# Designing a minibinder against a bacterial TolB family protein

Target, a TolB family protein: THGGTNLHWAANNKIIFLSYEDGWPHLYAVDASGGKPVLLTPGNYMAEHIQLSTDKNWLCFSANTGNDKLDIERRHIVRVAVDKPGIDIITPGNGIEFTPVITGDGTAIAYFSATTARPPVLAVTQLNSGSRKID

Starting minibinder: MARRSRRPVAAFLVRSPRRVWVYVLFDDGDDLYAYDLQRGKWLSDEEFIRELDRLKERLDVEVAEP

In silico complex, binder last:
């Protein structure tokens, strides 16, 4: 793409785009031949740094999905299927995770992981194992 | 248009502070056509030319291809 992460041509001729029309920077899906866009990422958070998976069936991004007042500024790694609304939080908890990159074979996400007491380190979460432990 | 199938070849997103526009560019082998994904309609030739001129002036345009 031309330097942007806000527009993607995904599997099955789905177009994924970032829009603010519901008050947040959120992802929508629409068929390339037309139709009504579907909101993929409802909720009170911003989607940032969006990357389409290698197989084009899902996207990962950074989002401030925390539910308490102390977590409103934190970022977590999240993914969403292009054909089904609803996010999967890959890095839940009290840490800060940012700058996700899908690995070359498409099986994992690499990202920086930090806490308020620890500087950022590189972390990797495997997608196909069902486990997201980085410790 | 009526003679040949239009095939989608690119999409582009144009953004202003308040609004996003998404278009798909179609090719029928001879000509290019633009479709407004959000309004569900084809751009007229005049609208297409006007949008091309606006794209030259904008810094916040993104493009995607199949």
């Amino acid at each position: 793409t031309h330097g942007g992460t806000n527009l993607h041509w995904a599997a099955n001729n789905k177009i994924i785009f970032l829009s603010y029309e519901d008050g947040w920077p959120h992802l929508y899906a629409v068929d390339a031949s037309g139709g009504k866009p579907v909101l993929l990422t409802p909720g009170n958070y911003m989607a940032e740094h969006i990357q389409l998976s290698t197989d084009k069936n899902w996207l990962c991004f950074s989002a401030n999905t925390g539910n308490d007042k102390l977590d409103i500024e934190r970022r977590h790694i999240v993914r969403v299927a292009v054909d089904k609304p609803g996010i999967d939080i890959i890095t839940p908890g009290n840490g800060i995770e940012f700058t996700p990159v899908i690995t070359g074979d498409g099986t994992a996400i690499a990202y920086f992981s930090a806490t308020t007491a620890r500087p950022p380190v590189l972390a990797v979460t495997q997608l196909n194992s069902g486990s997201r432990k980085i410790d | 248009m009526a003679r040949r199938s239009r095939r989608p070849v690119a999409a582009f997103l144009v953004r202003s502070p308040r609004r996003v526009w998404v278009y798909v560019l179609f090719d029928d082998g001879d000509d290019l056509y633009a479709y407004d994904l959000q309004r569900g309609k084809w751009l007229s030739d005049e609208e297409f030319i006007r949008e091309l001129d606006r794209l030259k002036e904008r810094l916040d345009v993104e493009v995607a291809e199949p």

All structures and binding effects here are model predictions, and experiments might show something different.

## The binder's strands and the target's G4–N6 loop

The first candidate carried P8→V/V20→W/V61→F/V63→N and was far less likely to bind than the starting design, by the model. Binder P8 had rested against target W9, while the three valines made little or no contact. The candidate had no reliable docked position, and the loss could not be assigned to any one substitution.

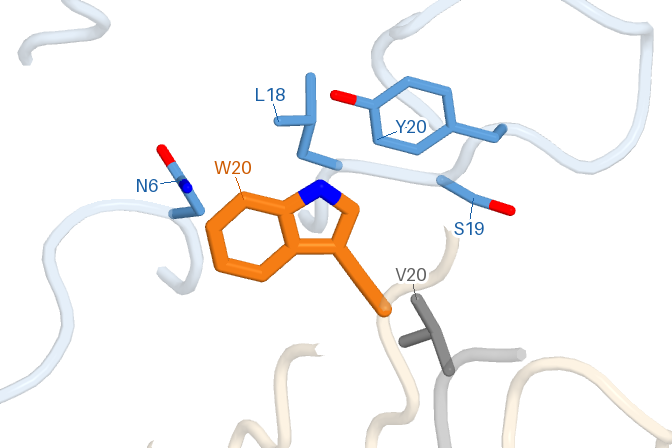
V20→W near target N6, L18, S19 and Y20, with the old side chain gray, the new one orange and target residues blue. These views use one predicted model apiece and draw its polar contacts as dashes; the text goes by what most predictions agree on, which may be fewer bonds.

E62→N lowered predicted affinity. On the binder's fifth strand, E62 had lain against target G4 and N6, hydrogen bonding to N6 and to the backbone of T5 and N6. Asparagine, shorter and uncharged, probably could not reproduce those bonds, and the pose became uncertain.

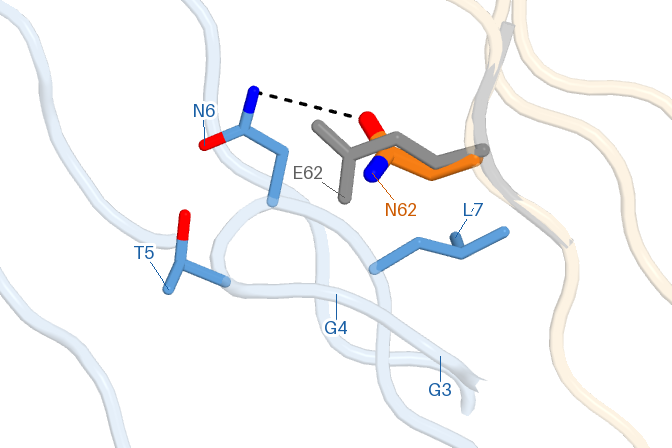
E62→N beside target G3 through L7.

With R15→A, predicted affinity fell steeply. The binder's arginine had only grazed target N6 and Y20, yet alanine left no convincing complex. Such light contacts hardly explained the loss, though side-chain bulk may have mattered here.

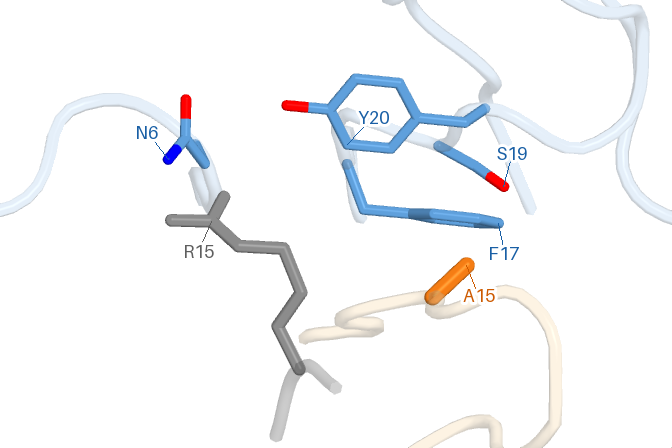
R15→A, overlaid on the earlier pose, near target N6, F17, S19 and Y20.

E62→D also made binding less likely, by the model. Aspartate kept the charge but was a methylene shorter, and the binder no longer docked reliably. Charge alone was apparently insufficient, and glutamate's reach toward target T5 and N6 seemed to count.

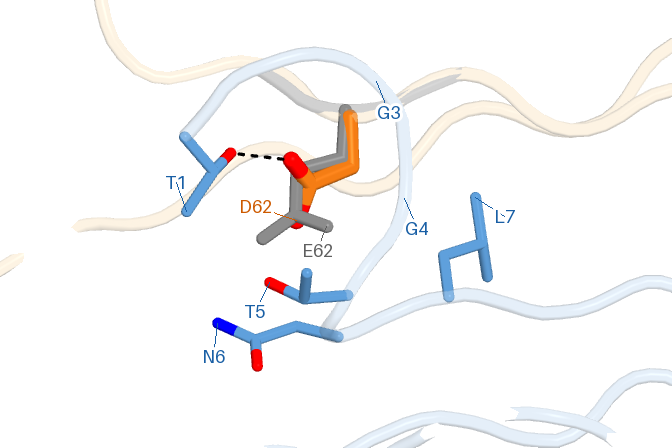
E62→D with target T1 and G3 through L7.

For E62→H, predicted affinity was much lower, and no dependable pose emerged. A rigid imidazole was presumably a poor replacement for a flexible carboxylate accepting hydrogen bonds from the target loop. The starting design remained the incumbent.

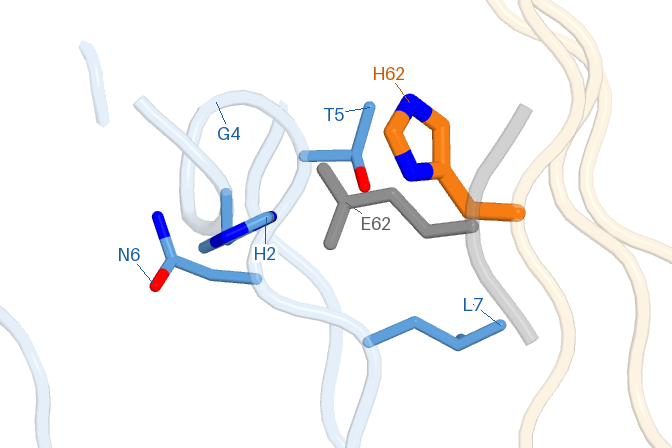
E62→H beside target H2, G4, T5, N6 and L7.

## Around target W9 and F17

V9→T left predicted affinity essentially unchanged. Binder valine and threonine, similar in shape, both just brushed target W9. Binder A11 picked up a contact with target I15, but without clear benefit, and the substitution was not kept.

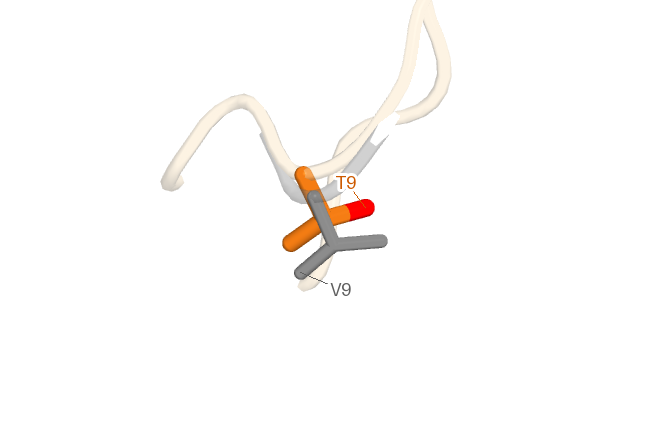
V9→T, with no target residue close enough to be drawn.

The candidate P8→L/R15→K/Y35→W/P66→K was much less likely to bind, by the model, and could not be placed with confidence. Both binder prolines had packed against target W9, and binder Y35 against target G34. Losing the proline rings around the indole was a plausible cause, though the substitutions were not separated.

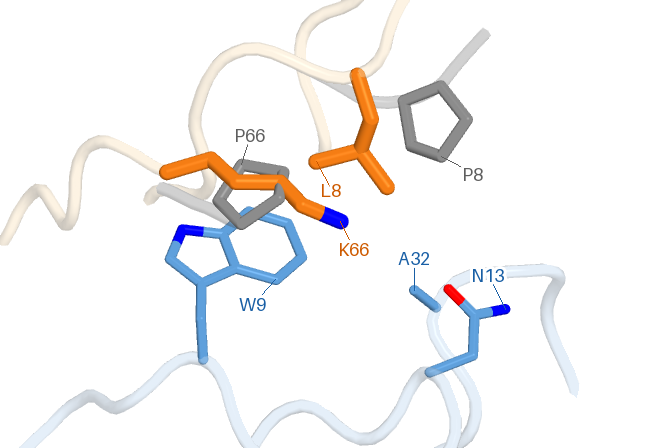
P8→L and P66→K around target W9, N13 and A32.

After R15→H, predicted affinity stayed about level. Histidine kept a glancing contact with target N6 and lost the one with Y20, while binder A11 again met target I15. Set against alanine, this suggested that binder position 15 needed some bulk but not arginine's charge. The incumbent stood.

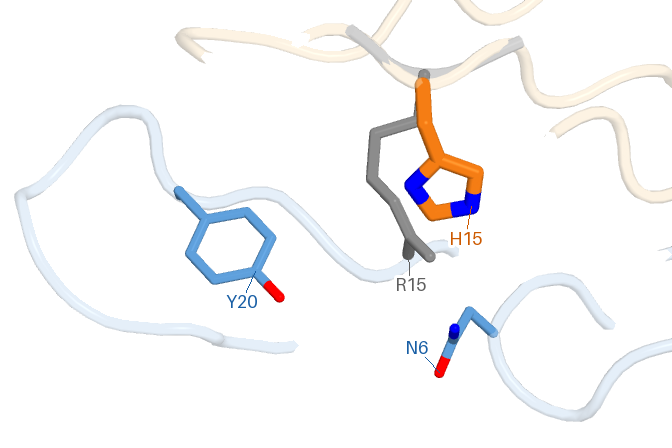
R15→H near target N6 and Y20.

P66→M sharply reduced predicted affinity. The binder's terminal proline had sat against target W9, and with methionine the docking became unreliable. Hydrophobicity was evidently not enough, perhaps because a compact, rigid ring lies against an indole better than a flexible chain does.

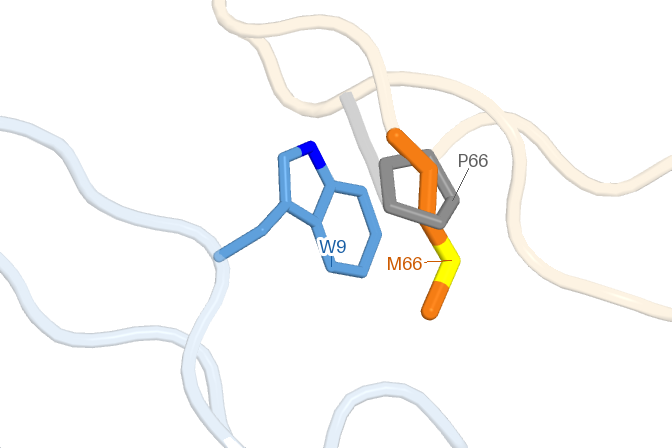
P66→M beside target W9.

V22→W made the binder far less likely to bind, by the model. The valine, on its second strand, had packed against target F17. Tryptophan gave no trustworthy pose, probably because it was too large for the space between the two proteins.

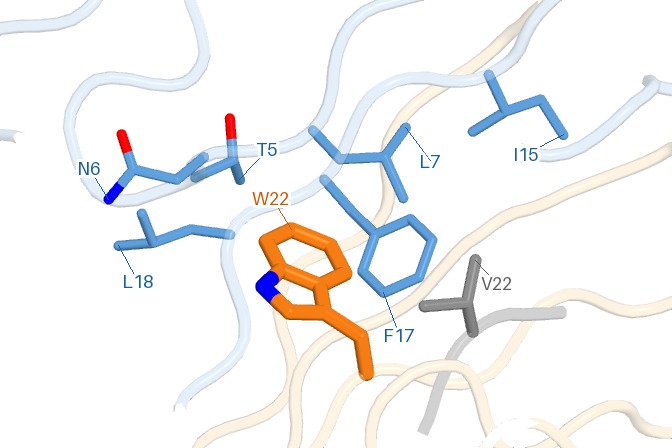
V22→W among target L7, I15, F17 and L18.

E65→Q made no appreciable difference to predicted affinity and was not carried forward. Either binder side chain only skimmed target W9, so the negative charge appeared dispensable.

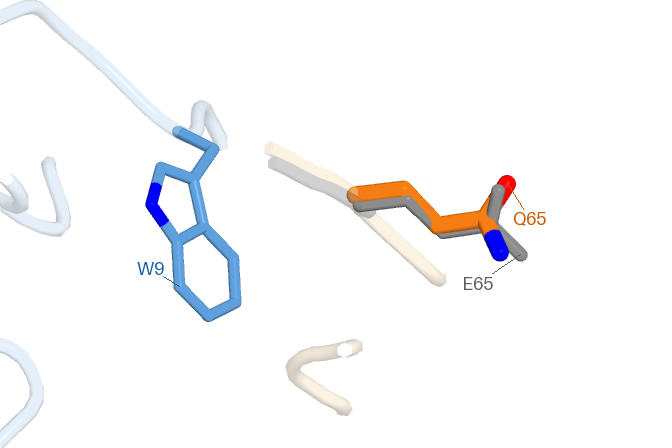
E65→Q near target W9.

With V9→I/A10→P/F12→Y/Q38→R, predicted affinity was far lower and the pose was unresolved. All four binder residues had been peripheral: V9 and A10 near target W9, F12 near L7, and Q38 near F17 and E21. Proline lacks a backbone NH and may have disrupted the first strand, but it was not tested alone.

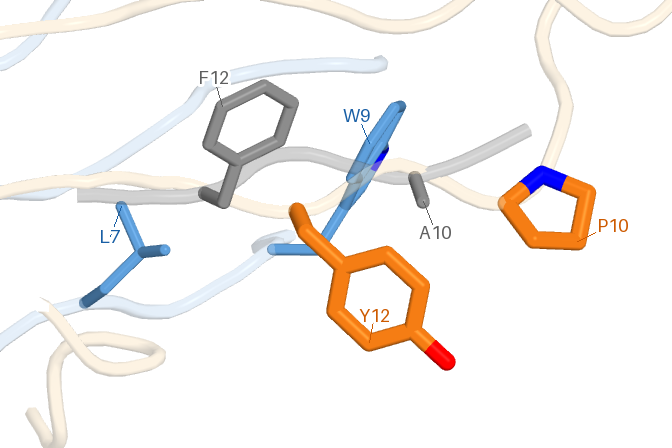
F12→Y and A10→P, overlaid on the earlier pose, near target L7 and W9.

## The target's L7–W9 strand and the neighboring surface

A64→V raised predicted affinity greatly. Binder alanine had contacted target L7 and H8; valine kept both and reached W9 too, probably filling spare room with a side chain well suited to a strand.

Elsewhere, binder A11 gained target I15 and binder V24 gained target A32. Binder Y35 and L37 lost target G34 and I15, respectively, and E62 lost its hydrogen bond to the T5 backbone. This candidate became the incumbent.

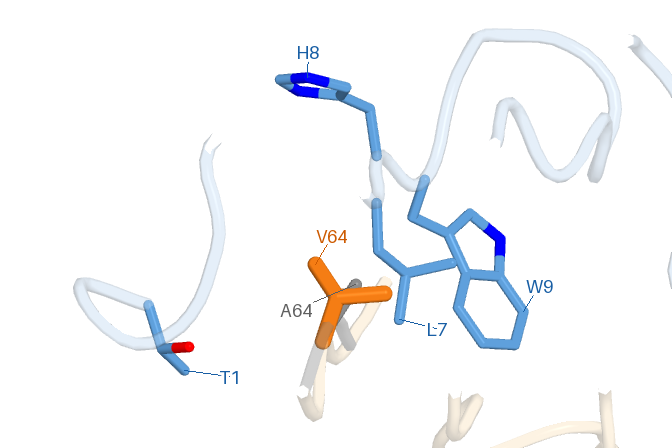
A64→V with target T1, L7, H8 and W9.

On that background, P8→W/A10→W/E62→H/V64→F was far less likely to bind, by the model. Large rings replaced binder P8, which had packed on target W9 and A32, the peripheral A10, and V64 along target L7–W9. No credible complex resulted. Crowding was possible, but E62→H had already been damaging alone.

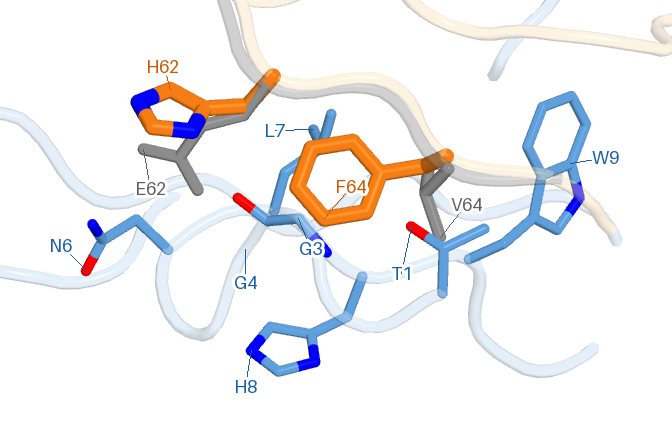
V64→F and E62→H, overlaid on the earlier pose, along target G3, G4 and N6 through W9.

Predicted affinity also dropped far below the incumbent's for V9→I/R15→T/V20→Q/V22→R. In the incumbent, binder R15 lay against target N6 and L18, V20 against F17 and S19, and V22 against F17, while V9 was marginal. The candidate's placement was uncertain. Polar side chains plausibly suited the phenylalanine surface poorly, though no substitution was isolated.

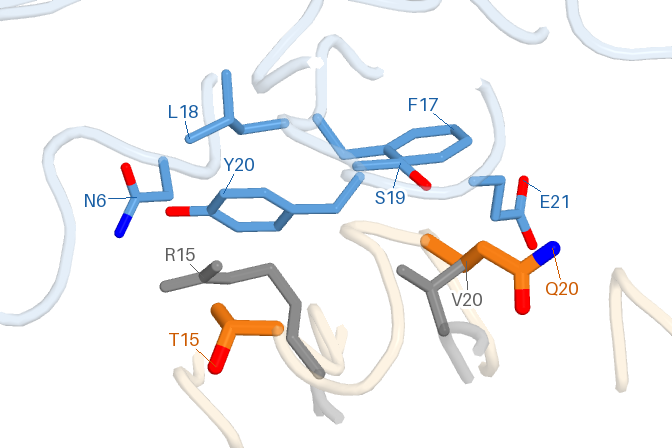
V20→Q and R15→T, overlaid on the earlier pose, near target N6 and F17 through E21.

S16→T produced a large fall in predicted affinity. Binder serine had made no consistent target contact, and threonine only brushed target Y20. Elsewhere, binder A11, L13 and V24 lost target I15, F17 and A32, respectively, while binder F26, Y35 and L37 gained target S33, G34 and I15. The added methyl may have shifted how the binder sat, although the local contacts did not show why.

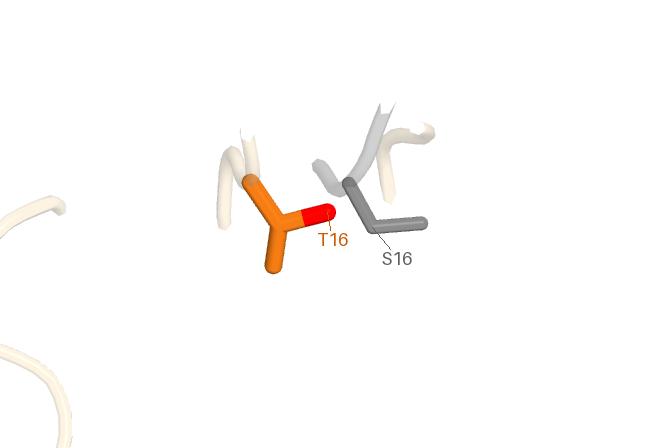
S16→T, with no target residue near enough to be shown.

The combination P17→A/R19→K/V64→I/E65→Q was much less likely to bind, by the model. Binder I64 still covered target L7, H8 and W9, and Q65 still grazed W9. Position 17 lost its faint contact with target Y20, and position 19 stayed clear of the target.

Binder R18 gained target Y20 and Y35 regained G34, but the A11 and V24 contacts with target I15 and A32 disappeared. Those had also vanished with S16→T, hinting at a similar shift, whose cause here was unclear.

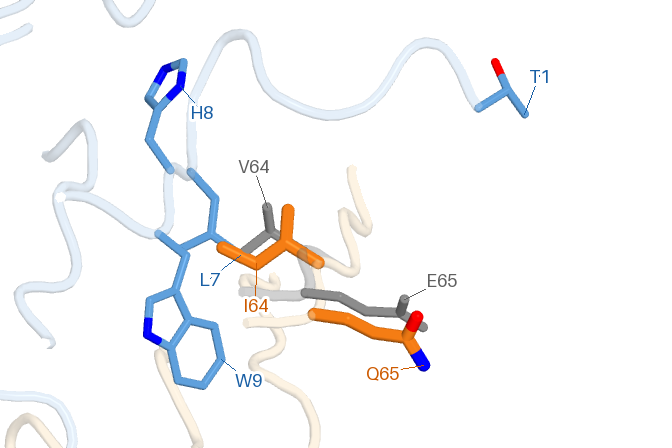
V64→I and E65→Q with target T1, L7, H8 and W9.

F12→Y/R15→I/V22→L/E65→R gave higher predicted affinity. Binder L22 kept valine's contact with target F17 and extended to target I15. The isoleucine at binder position 15 held on to target L18 but gave up N6. Binder Y12 and R65 stayed at the margins, near target L7 and W9, and binder L37 lost target V30.

A better aliphatic fit to this hydrophobic patch was a reasonable explanation, though no single substitution could take the credit. All four joined V64 in the new incumbent.

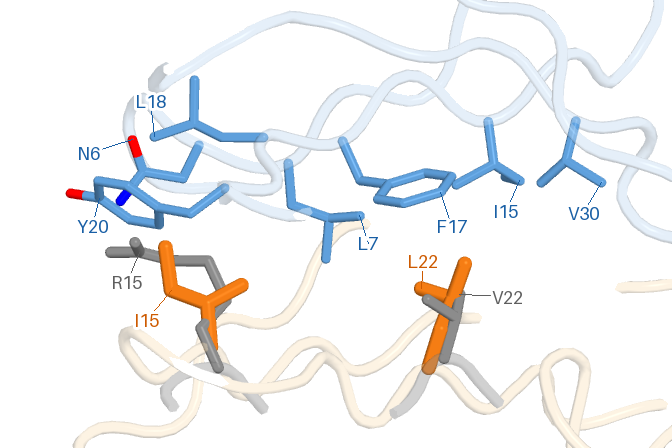
R15→I and V22→L near target N6, L7, I15, F17 and L18.

L13→V/P17→I/E62→N/P66→V left the binder far less likely to bind, by the model, with no well-defined pose. Binder L13 had spanned target N6, L7 and F17, which valine might not reach, whereas P17 had only grazed target Y20. The candidate also removed E62's hydrogen bonds and P66's ring against target W9, both positions already sensitive to single substitutions. It was not kept.

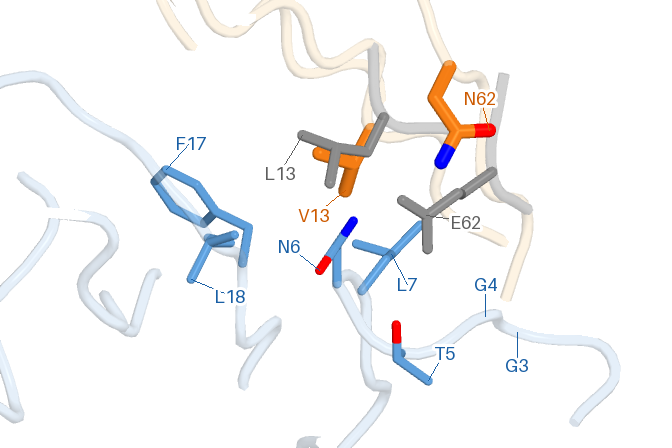
E62→N and L13→V, overlaid on the earlier pose, near target G3 through L7, F17 and L18.

## The interface as a whole

The best design carried F12→Y/R15→I/V22→L/A64→V/E65→R. Its predicted affinity was far higher than the starting design's, and its interface was modelled with confidence.

Its sequence: MARRSRRPVAAYLVISPRRVWLYVLFDDGDDLYAYDLQRGKWLSDEEFIRELDRLKERLDVEVVRP

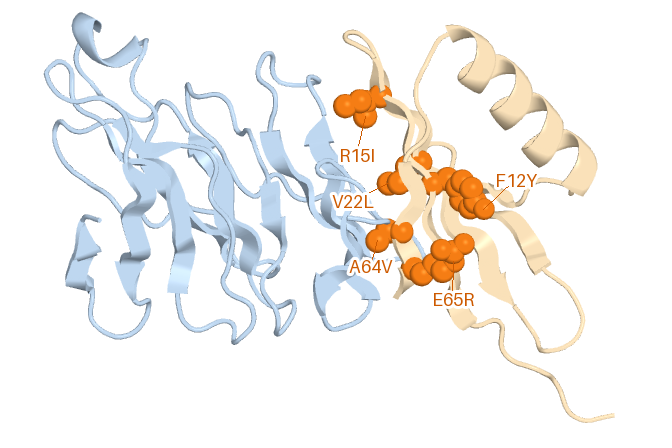
The whole final complex, with the target pale blue, the binder pale orange and the side chains that differ from the start as orange spheres.

The predictions favored compact nonpolar side chains around target W9: binder P8, A11, P66 and V64, with the valine also covering target G3, L7 and H8. Valine at 64 was the only gain traced to a single substitution. At the target's G4–N6 loop they favored glutamate at binder position 62, which in the best design again hydrogen bonded to the backbone of both T5 and N6.

Across target I15, F17 and L18, they favored medium-sized aliphatic residues at binder positions 13, 15, 20 and 22, with binder V24 against target A32, although support for these came mostly from contacts and combined substitutions. Binder positions 9 and 65 tolerated conservative changes.

The substitutions to avoid, by the model, were asparagine, aspartate or histidine at binder position 62, methionine at 66, tryptophan at 22, alanine at 15 and threonine at 16, where even a residue outside the interface mattered.